The target is the DUF6894 domain-containing protein of Sphingomonas sp. Leaf357.

Target sequence: MPRYFFNIHNDTLTQDYEGREFASLDAAREYAISETRILAAESVRELGHLILDHRIDILTTGHERVATIRFGDVIKIKPHEIGRKS

Starting nanobody, numbered sequentially: EVQLVESGGGLVEAGGSLRLSCVASGLILRLYVMAWFRQVPGQEREFVSHIIGLPSSTYYADSVKGRFTISRDNAKNAMYLQMNELKPDDTAVYYCAARFLLENPNNSPSSFRFWGQGTQVTVSS

This is the structural model for those sequences.
Amino acid sequence: MPRYFFNIHNDTLTQDYEGREFASLDAAREYAISETRILAAESVRELGHLILDHRIDILTTGHERVATIRFGDVIKIKPHEIGRKS
Amino acid sequence: EVQLVESGGGLVEAGGSLRLSCVASGLILRLYVMAWFRQVPGQEREFVSHIIGLPSSTYYADSVKGRFTISRDNAKNAMYLQMNELKPDDTAVYYCAARFLLENPNNSPSSFRFWGQGTQVTVSS
């Protein structure tokens, strides 16, 4: 099974030296999206904020970045608009 | 409420081994940097090792590298410190600590928000 690496980019870089095996890139991406949402929820609970440009990058063993999951990509903030549309 | 509970300390002869455990409740362990610190009376707490769950990563102070191994079990919400080739200089109270993964990325005690009560390790010559 292919091995993918998940680097976290906040104000610093946390590099994944171990990686994890997944059946496909799609499986690795689904894992990263789920973990990003859980991490975002914890950021709100612990810090009271969420920085939408922080991200998880998915890399191959060859160091190729094959996906990027930003907090802003997986969290939707939807304001309630009153009186602007019918 | 977050609680970190250490166990596994004790008295051991130099060259021996101990395994420390830290069981966490009230936090999702893989989202935190979990660390071991140690303290001798009259001195500041010294960083020993940390483990990060996402990404999976470990780091060791130079004084314990090669002798100590940090690990975790996400199902038990626990982390461990396997201490081999113990020396009298390893005698200390060992503390489990946690900080949120996205907070300040250093190993100073002030960066860690949650702490256990400590477990004594005594290494006799």

All structures here are modeled, and every effect on binding is a prediction drawn from them rather than a measurement.

After Y32->S + L54->V + E103->D + P105->E in the nanobody, predicted binding is greatly reduced. Binder Y32 originally hydrogen-bonds to target E42 and E46, a span that serine is probably too short to cover. Binder L54, E103 and P105 rest against target E35, L47 and T12, respectively. The variant cannot be placed reliably on the target, and the starting design stays.

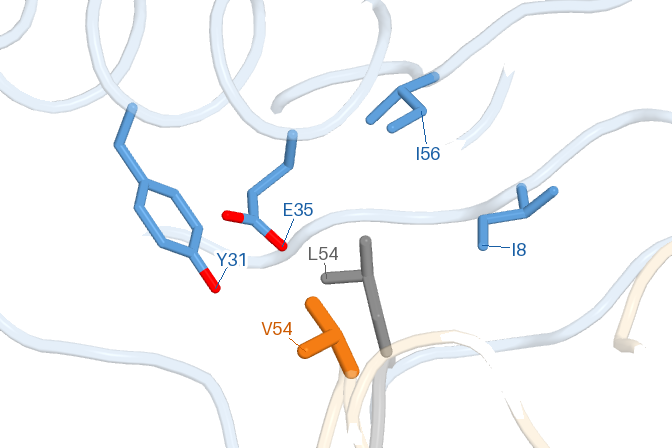
L54->V, overlaid on the earlier pose near target I8, Y31 and E35, with the old side chain gray, the new one orange and target residues blue. Dashes in these pictures mark polar contacts in a single prediction; the text counts only contacts that most of the models share.

The S56->G + L102->F variant is predicted to lose affinity and is set aside. Glycine removes the hydroxyl of binder S56, a residue that hydrogen-bonds to target E18. Binder L102, in CDR3, meets target F71 and bonds through its backbone to target N10; how phenylalanine sits there is uncertain in this model.

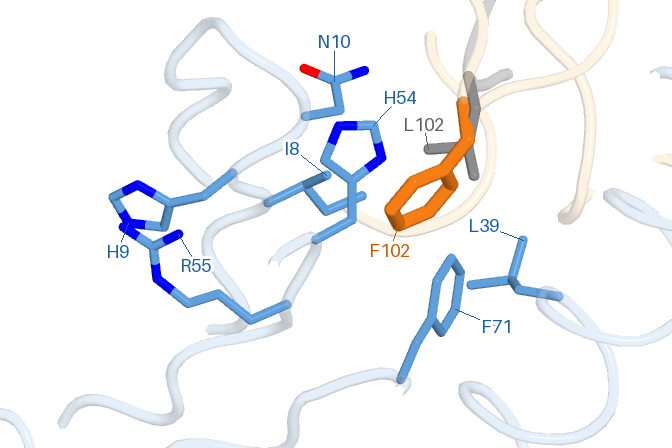
L102->F among target I8, N10, L39, H54 and F71.

If the binder takes on L54->D + P55->D + L102->F + S108->D, its engagement is expected to be severely impaired. Binder P55 normally nestles against target I8, T14, Q15 and D16, with binder L54 beside target E35. Added carboxylates may be repelled by this acidic surface, although no dependable pose shows it. None is kept.

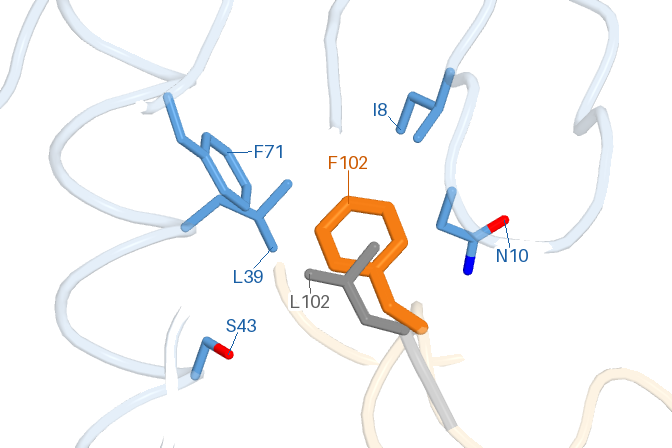
L102->F, overlaid on the earlier pose near target I8, N10, L39 and F71.

Introduce L31->R + L101->G + R113->G + F114->W and the result is a steep decline in predicted binding, so the starting design stands. Binder L31 lies against target I38 and E42, binder L101 covers target I8 and L39, and binder R113 forms a salt bridge with target E46. The new geometry is unresolved, but giving up two hydrophobic side chains and a charge pair is a plausible cause.

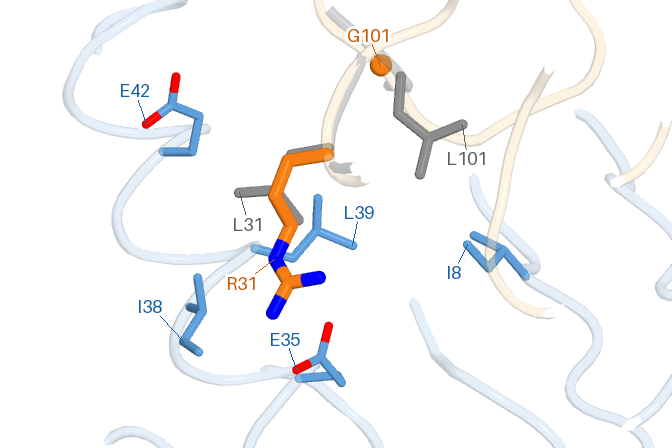
L31->R and L101->G, overlaid on the earlier pose near target I8, I38, L39 and E42.

In the L31->I + P55->L + L101->T + L102->F variant, the binder's modeled hold is much weaker, and the design is dropped. All four positions contact the target beforehand. Threonine offers target I8 and L39 less nonpolar surface, and losing proline may loosen the binder's CDR2 loop, though neither idea can be checked without a trustworthy pose.

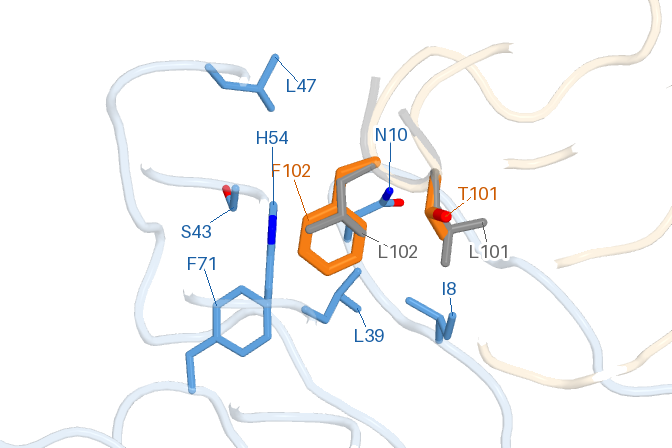
L102->F and L101->T with target I8, N10, L39 and F71.

Computed binding after Y32->R + L54->F + P55->R falls sharply, and these substitutions are discarded. Arginine might seem suited to an acidic target, yet the model finds no settled arrangement. Positive charge may be a poor replacement for binder Y32, which offers target E42 and E46 both hydrogen bonds and a flat ring.

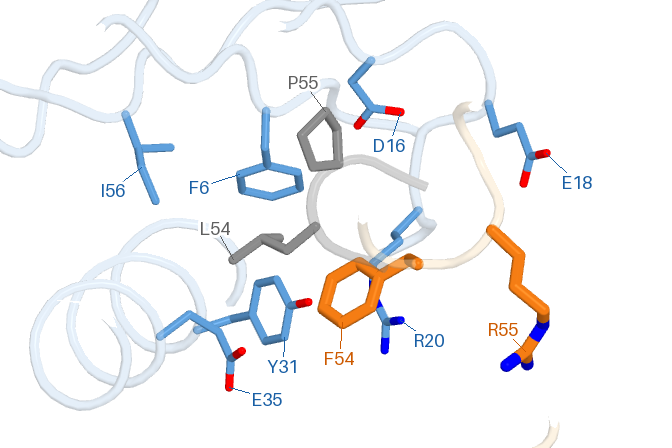
L54->F and P55->R, overlaid on the earlier pose near target F6, D16, E18 and E35.

The G26->F + S57->Y + L102->F + F114->L variant is expected to lose affinity and is not retained. Binder G26 only grazes target R45, as binder S57 does target Q15 and Y17, and binder F114 target E46. These faint contacts, with an uncertain pose for the variant, do not explain the loss.

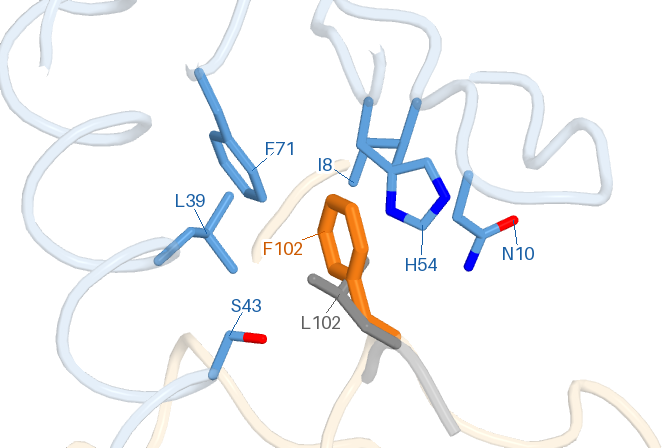
L102->F beside target I8, N10, L39, S43, H54 and F71.

With R30->T + L31->F + F100->L + L102->F, engagement is predicted to be badly impaired, leaving the starting sequence as the best design so far. Threonine cannot reproduce the salt bridge from binder R30 to target E35. Binder F100 spreads across target L39, E42, S43, E46 and L47, a helical face that leucine probably covers less well. The new contacts cannot be assigned reliably.

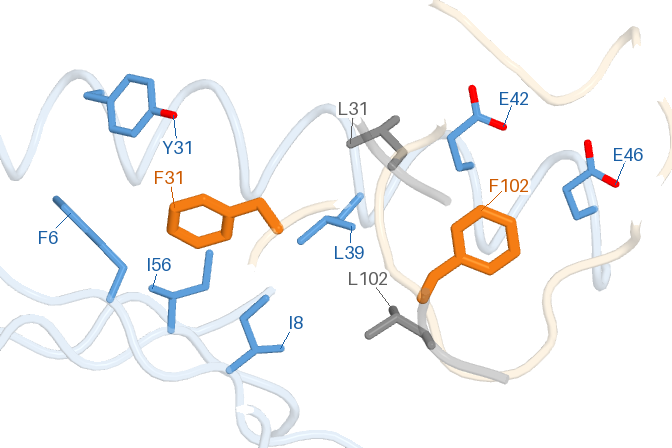
L102->F and L31->F with target F6, I8, L39, E42 and E46.

Introduce I28->V + L54->T + R113->S + F114->L and what you get is a large decline in predicted binding, so none is adopted. Binder I28 has no persistent contact to lose, but serine removes the charge that pairs binder R113 with target E46, and threonine shortens the side chain resting on target E35. The lost salt bridge may contribute, although the variant has no reliable pose.

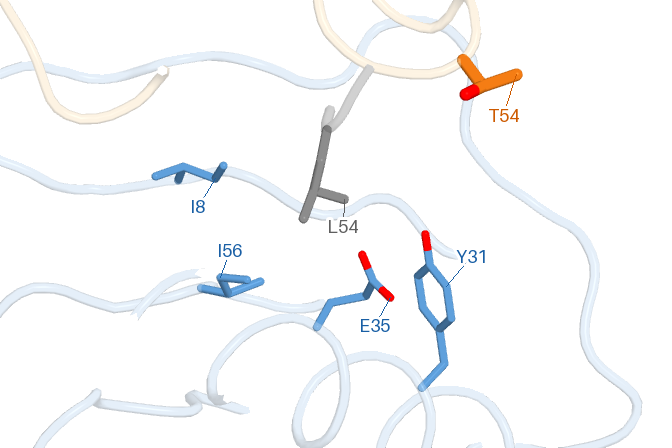
L54->T, overlaid on the earlier pose near target I8, Y31, E35 and I56.

In the G53->R + L54->D + S57->N + L102->F variant, the predicted hold is stronger, making this the best design so far. Where glycine had no lasting contact, binder R53 in CDR2 hydrogen-bonds to the backbone of target F6 and T14 and lies along target I8 and T14. Binder D54 trades contact with target E35 for a bond to the backbone of target Y17, despite the nearby negative charge of target D16. Binder S56 and N57 also settle against that tyrosine, while S56 loses its bond to target E18 and binder P55 leaves target I8 and D16.

Binder F102 lacks leucine's backbone hydrogen bond but fits among target I8, N10, L39, H54 and F71, a largely nonpolar patch suited to a ring. Both L102->F and L54->D appeared in earlier losing designs, so any benefit from them may depend on the accompanying substitutions or be outweighed by them.

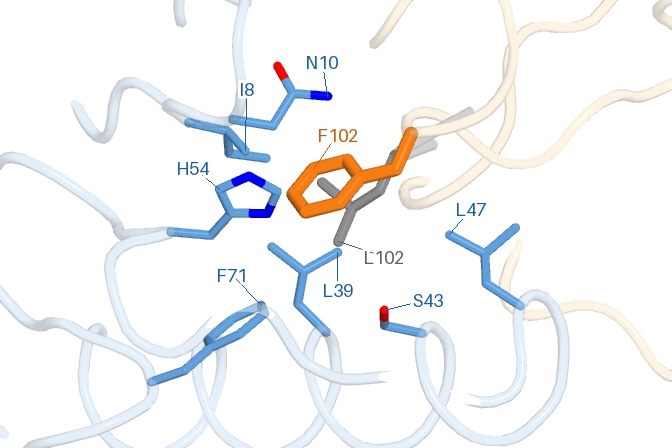
L102->F among target I8, N10, L39, H54 and F71.

After L27->S + L101->D + F102->L + F114->W, modeled binding is greatly reduced, and nothing is carried forward. Aspartate puts a charge where binder L101 meets target I8 and T14, while leucine withdraws the ring from the patch around target F71. Both could erode hydrophobic contact, though the variant's placement is unreliable.

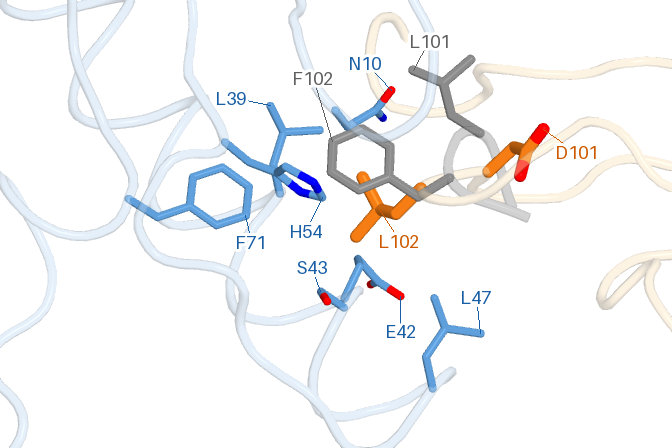
F102->L and L101->D with target N10, L39, H54 and F71.

The L29->F + S56->G + F112->Y variant is predicted to gain affinity and becomes the best design so far. Binder positions 29 and 112 make no sustained contact before or after, and G56 only brushes target Y17, where serine rested against it. Nearby, binder N57 gains a hydrogen bond to the backbone of target Q15, although binder D54 now also lies near the like charge of target E18. Glycine may let the loop settle more comfortably, but its share of the gain is unknown.

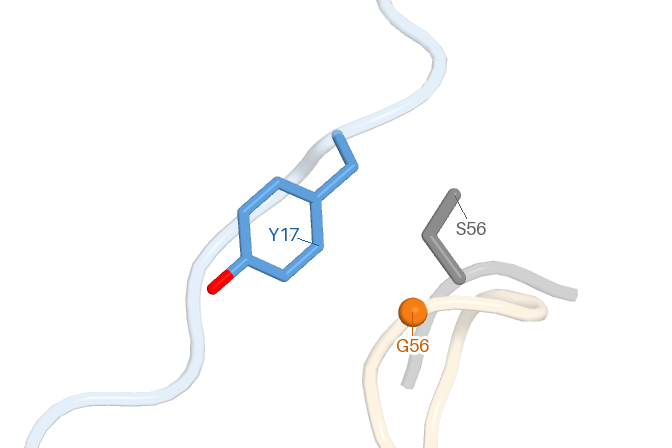
S56->G beside target Y17.

If the binder takes on I28->L + F114->V, its engagement is expected to be severely impaired, and both are dropped. Binder I28 skims target I38 and E42, while binder F114 by now leans on target E46. Either side chain might help support the binding loops, but the variant's pose is uncertain and these modest contacts do not account for so large a loss.

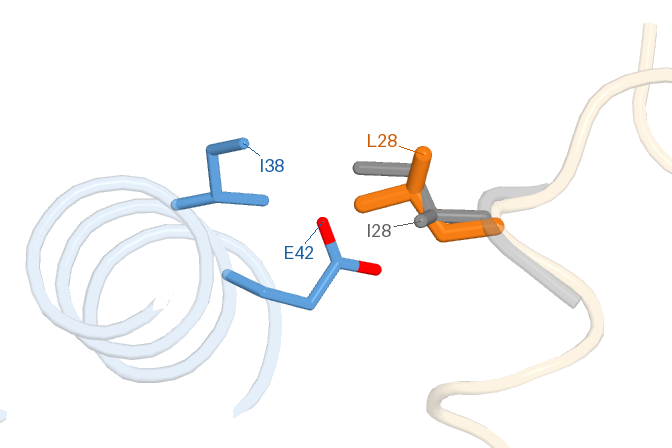
I28->L, overlaid on the earlier pose near target I38 and E42.

Introduce L31->S + D54->Y + G56->S + F102->V and computed binding declines, so the design is set aside. Binder L31 sat against target L39 and E42, whereas serine scarcely reaches the helix. Binder V102 regains the backbone bond to target N10 but gives up target I8, L39, H54 and F71. Binder Y54 removes the like-charge pairing and bonds to the backbone of target F6, while binder R53 exchanges its own bond there for a salt bridge with target E35. The new contacts apparently fail to repay the lost nonpolar packing.

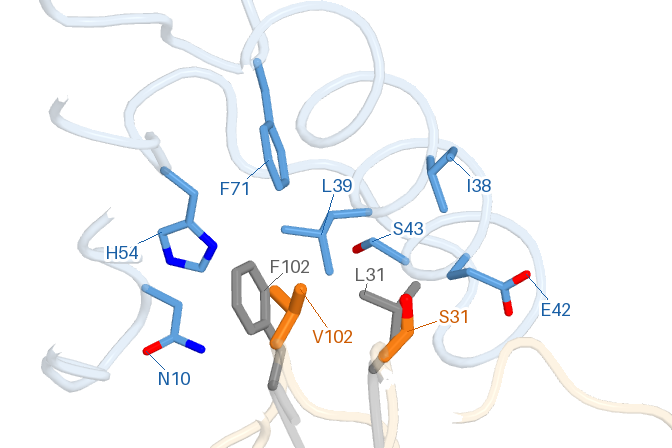
F102->V and L31->S with target N10, I38, L39, E42 and F71.

In the Y32->I + I52->F + R53->G + F100->Y variant, the modeled hold is far weaker, and none is retained. Isoleucine cannot offer tyrosine's hydrogen bonds to target E42 and E46, and glycine removes the arginine that reaches target F6, I8 and T14. Binder Y100 also adds a hydroxyl to a ring already closely surrounded by the target helix. With no settled pose, the blame cannot be apportioned.

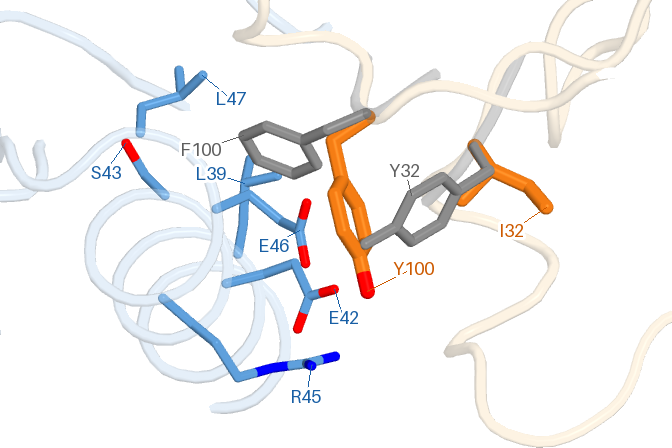
F100->Y and Y32->I, overlaid on the earlier pose near target L39, E42, S43, E46 and L47.

Predicted binding after R53->G + G56->S + N57->S + E103->D is sharply reduced, and the best design so far stands. Binder G53 loses all of arginine's contacts, S57 lacks asparagine's bond to the backbone of target Q15, and the unchanged D54 lets go of the backbone of target Y17. Binder S56 and D103 sit more snugly against target Y17 and L47, respectively, which seems poor compensation for the lost CDR2 hydrogen bonds.

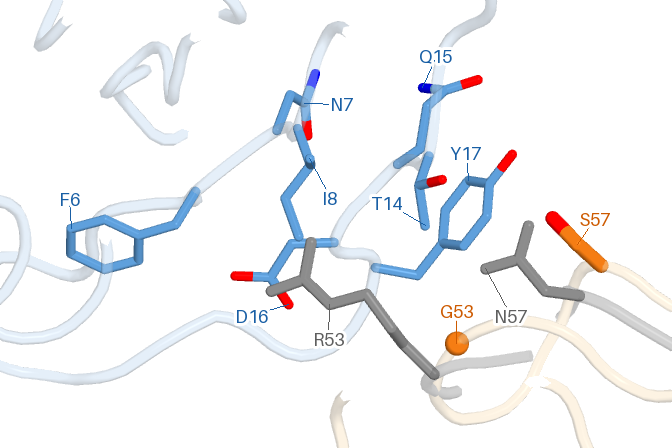
R53->G and N57->S with target F6, I8, T14, Q15 and Y17.

The R99->K + E103->S variant is expected to gain affinity, and both substitutions are kept. Binder position 99 has no steady contact in either form, position 103 only grazes target L47, and binder Y32 stops packing against target E46 while keeping its hydrogen bond. The contacts do not explain the gain, though removing a carboxylate near an acidic target may help.

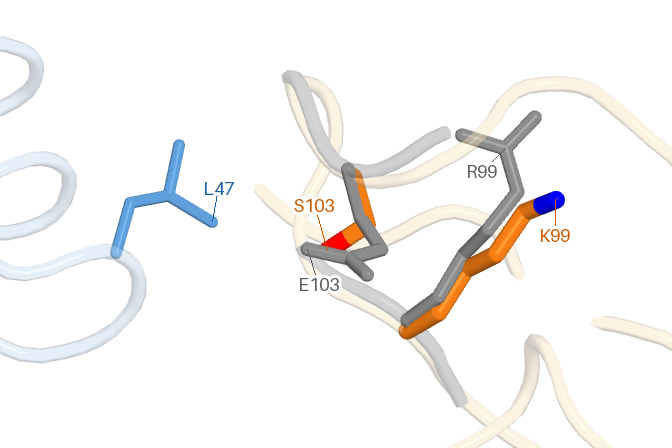
E103->S and R99->K with target L47.

This design is the best overall, with a confidently modeled interface and far better predicted binding than the start. It carries L29->F + G53->R + L54->D + S56->G + S57->N + R99->K + L102->F + E103->S + F112->Y.

Final sequence: EVQLVESGGGLVEAGGSLRLSCVASGLIFRLYVMAWFRQVPGQEREFVSHIIRDPGNTYYADSVKGRFTISRDNAKNAMYLQMNELKPDDTAVYYCAAKFLFSNPNNSPSSYRFWGQGTQVTVSS

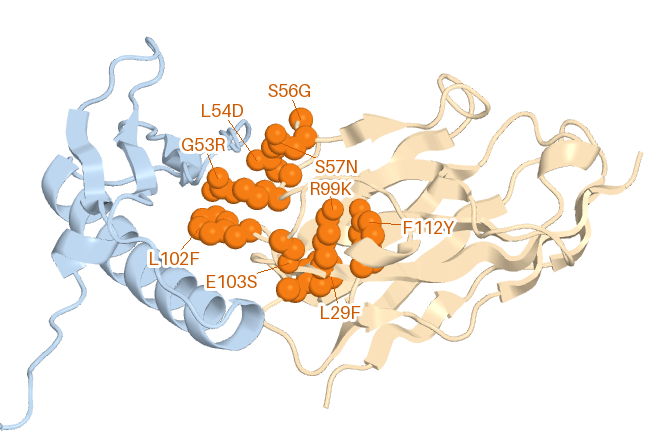
The final complex, with the target pale blue, the binder pale orange and the side chains that differ from the start as orange spheres.

The predictions favor a binder that covers the target's nonpolar patches and supplies partners for the acids beside them. In the binder, that means aromatic rings at F100, against the helix from target L39 to L47, and at F102, near target I8 and F71, supported by leucines at 31 and 101. Binder R30 and R113 pair with target E35 and E46, and binder Y32 hydrogen-bonds to target E42 and E46. In CDR2, the favored set is a long arginine at 53 with short polar residues at 54 and 57, all bonding to the target's backbone.

The predictions disfavor designs that shrink or charge the hydrophobic anchors, strip away those salt bridges and hydrogen bonds, or replace binder F114. Because every substitution came with others, these preferences apply most safely to the combinations as a whole.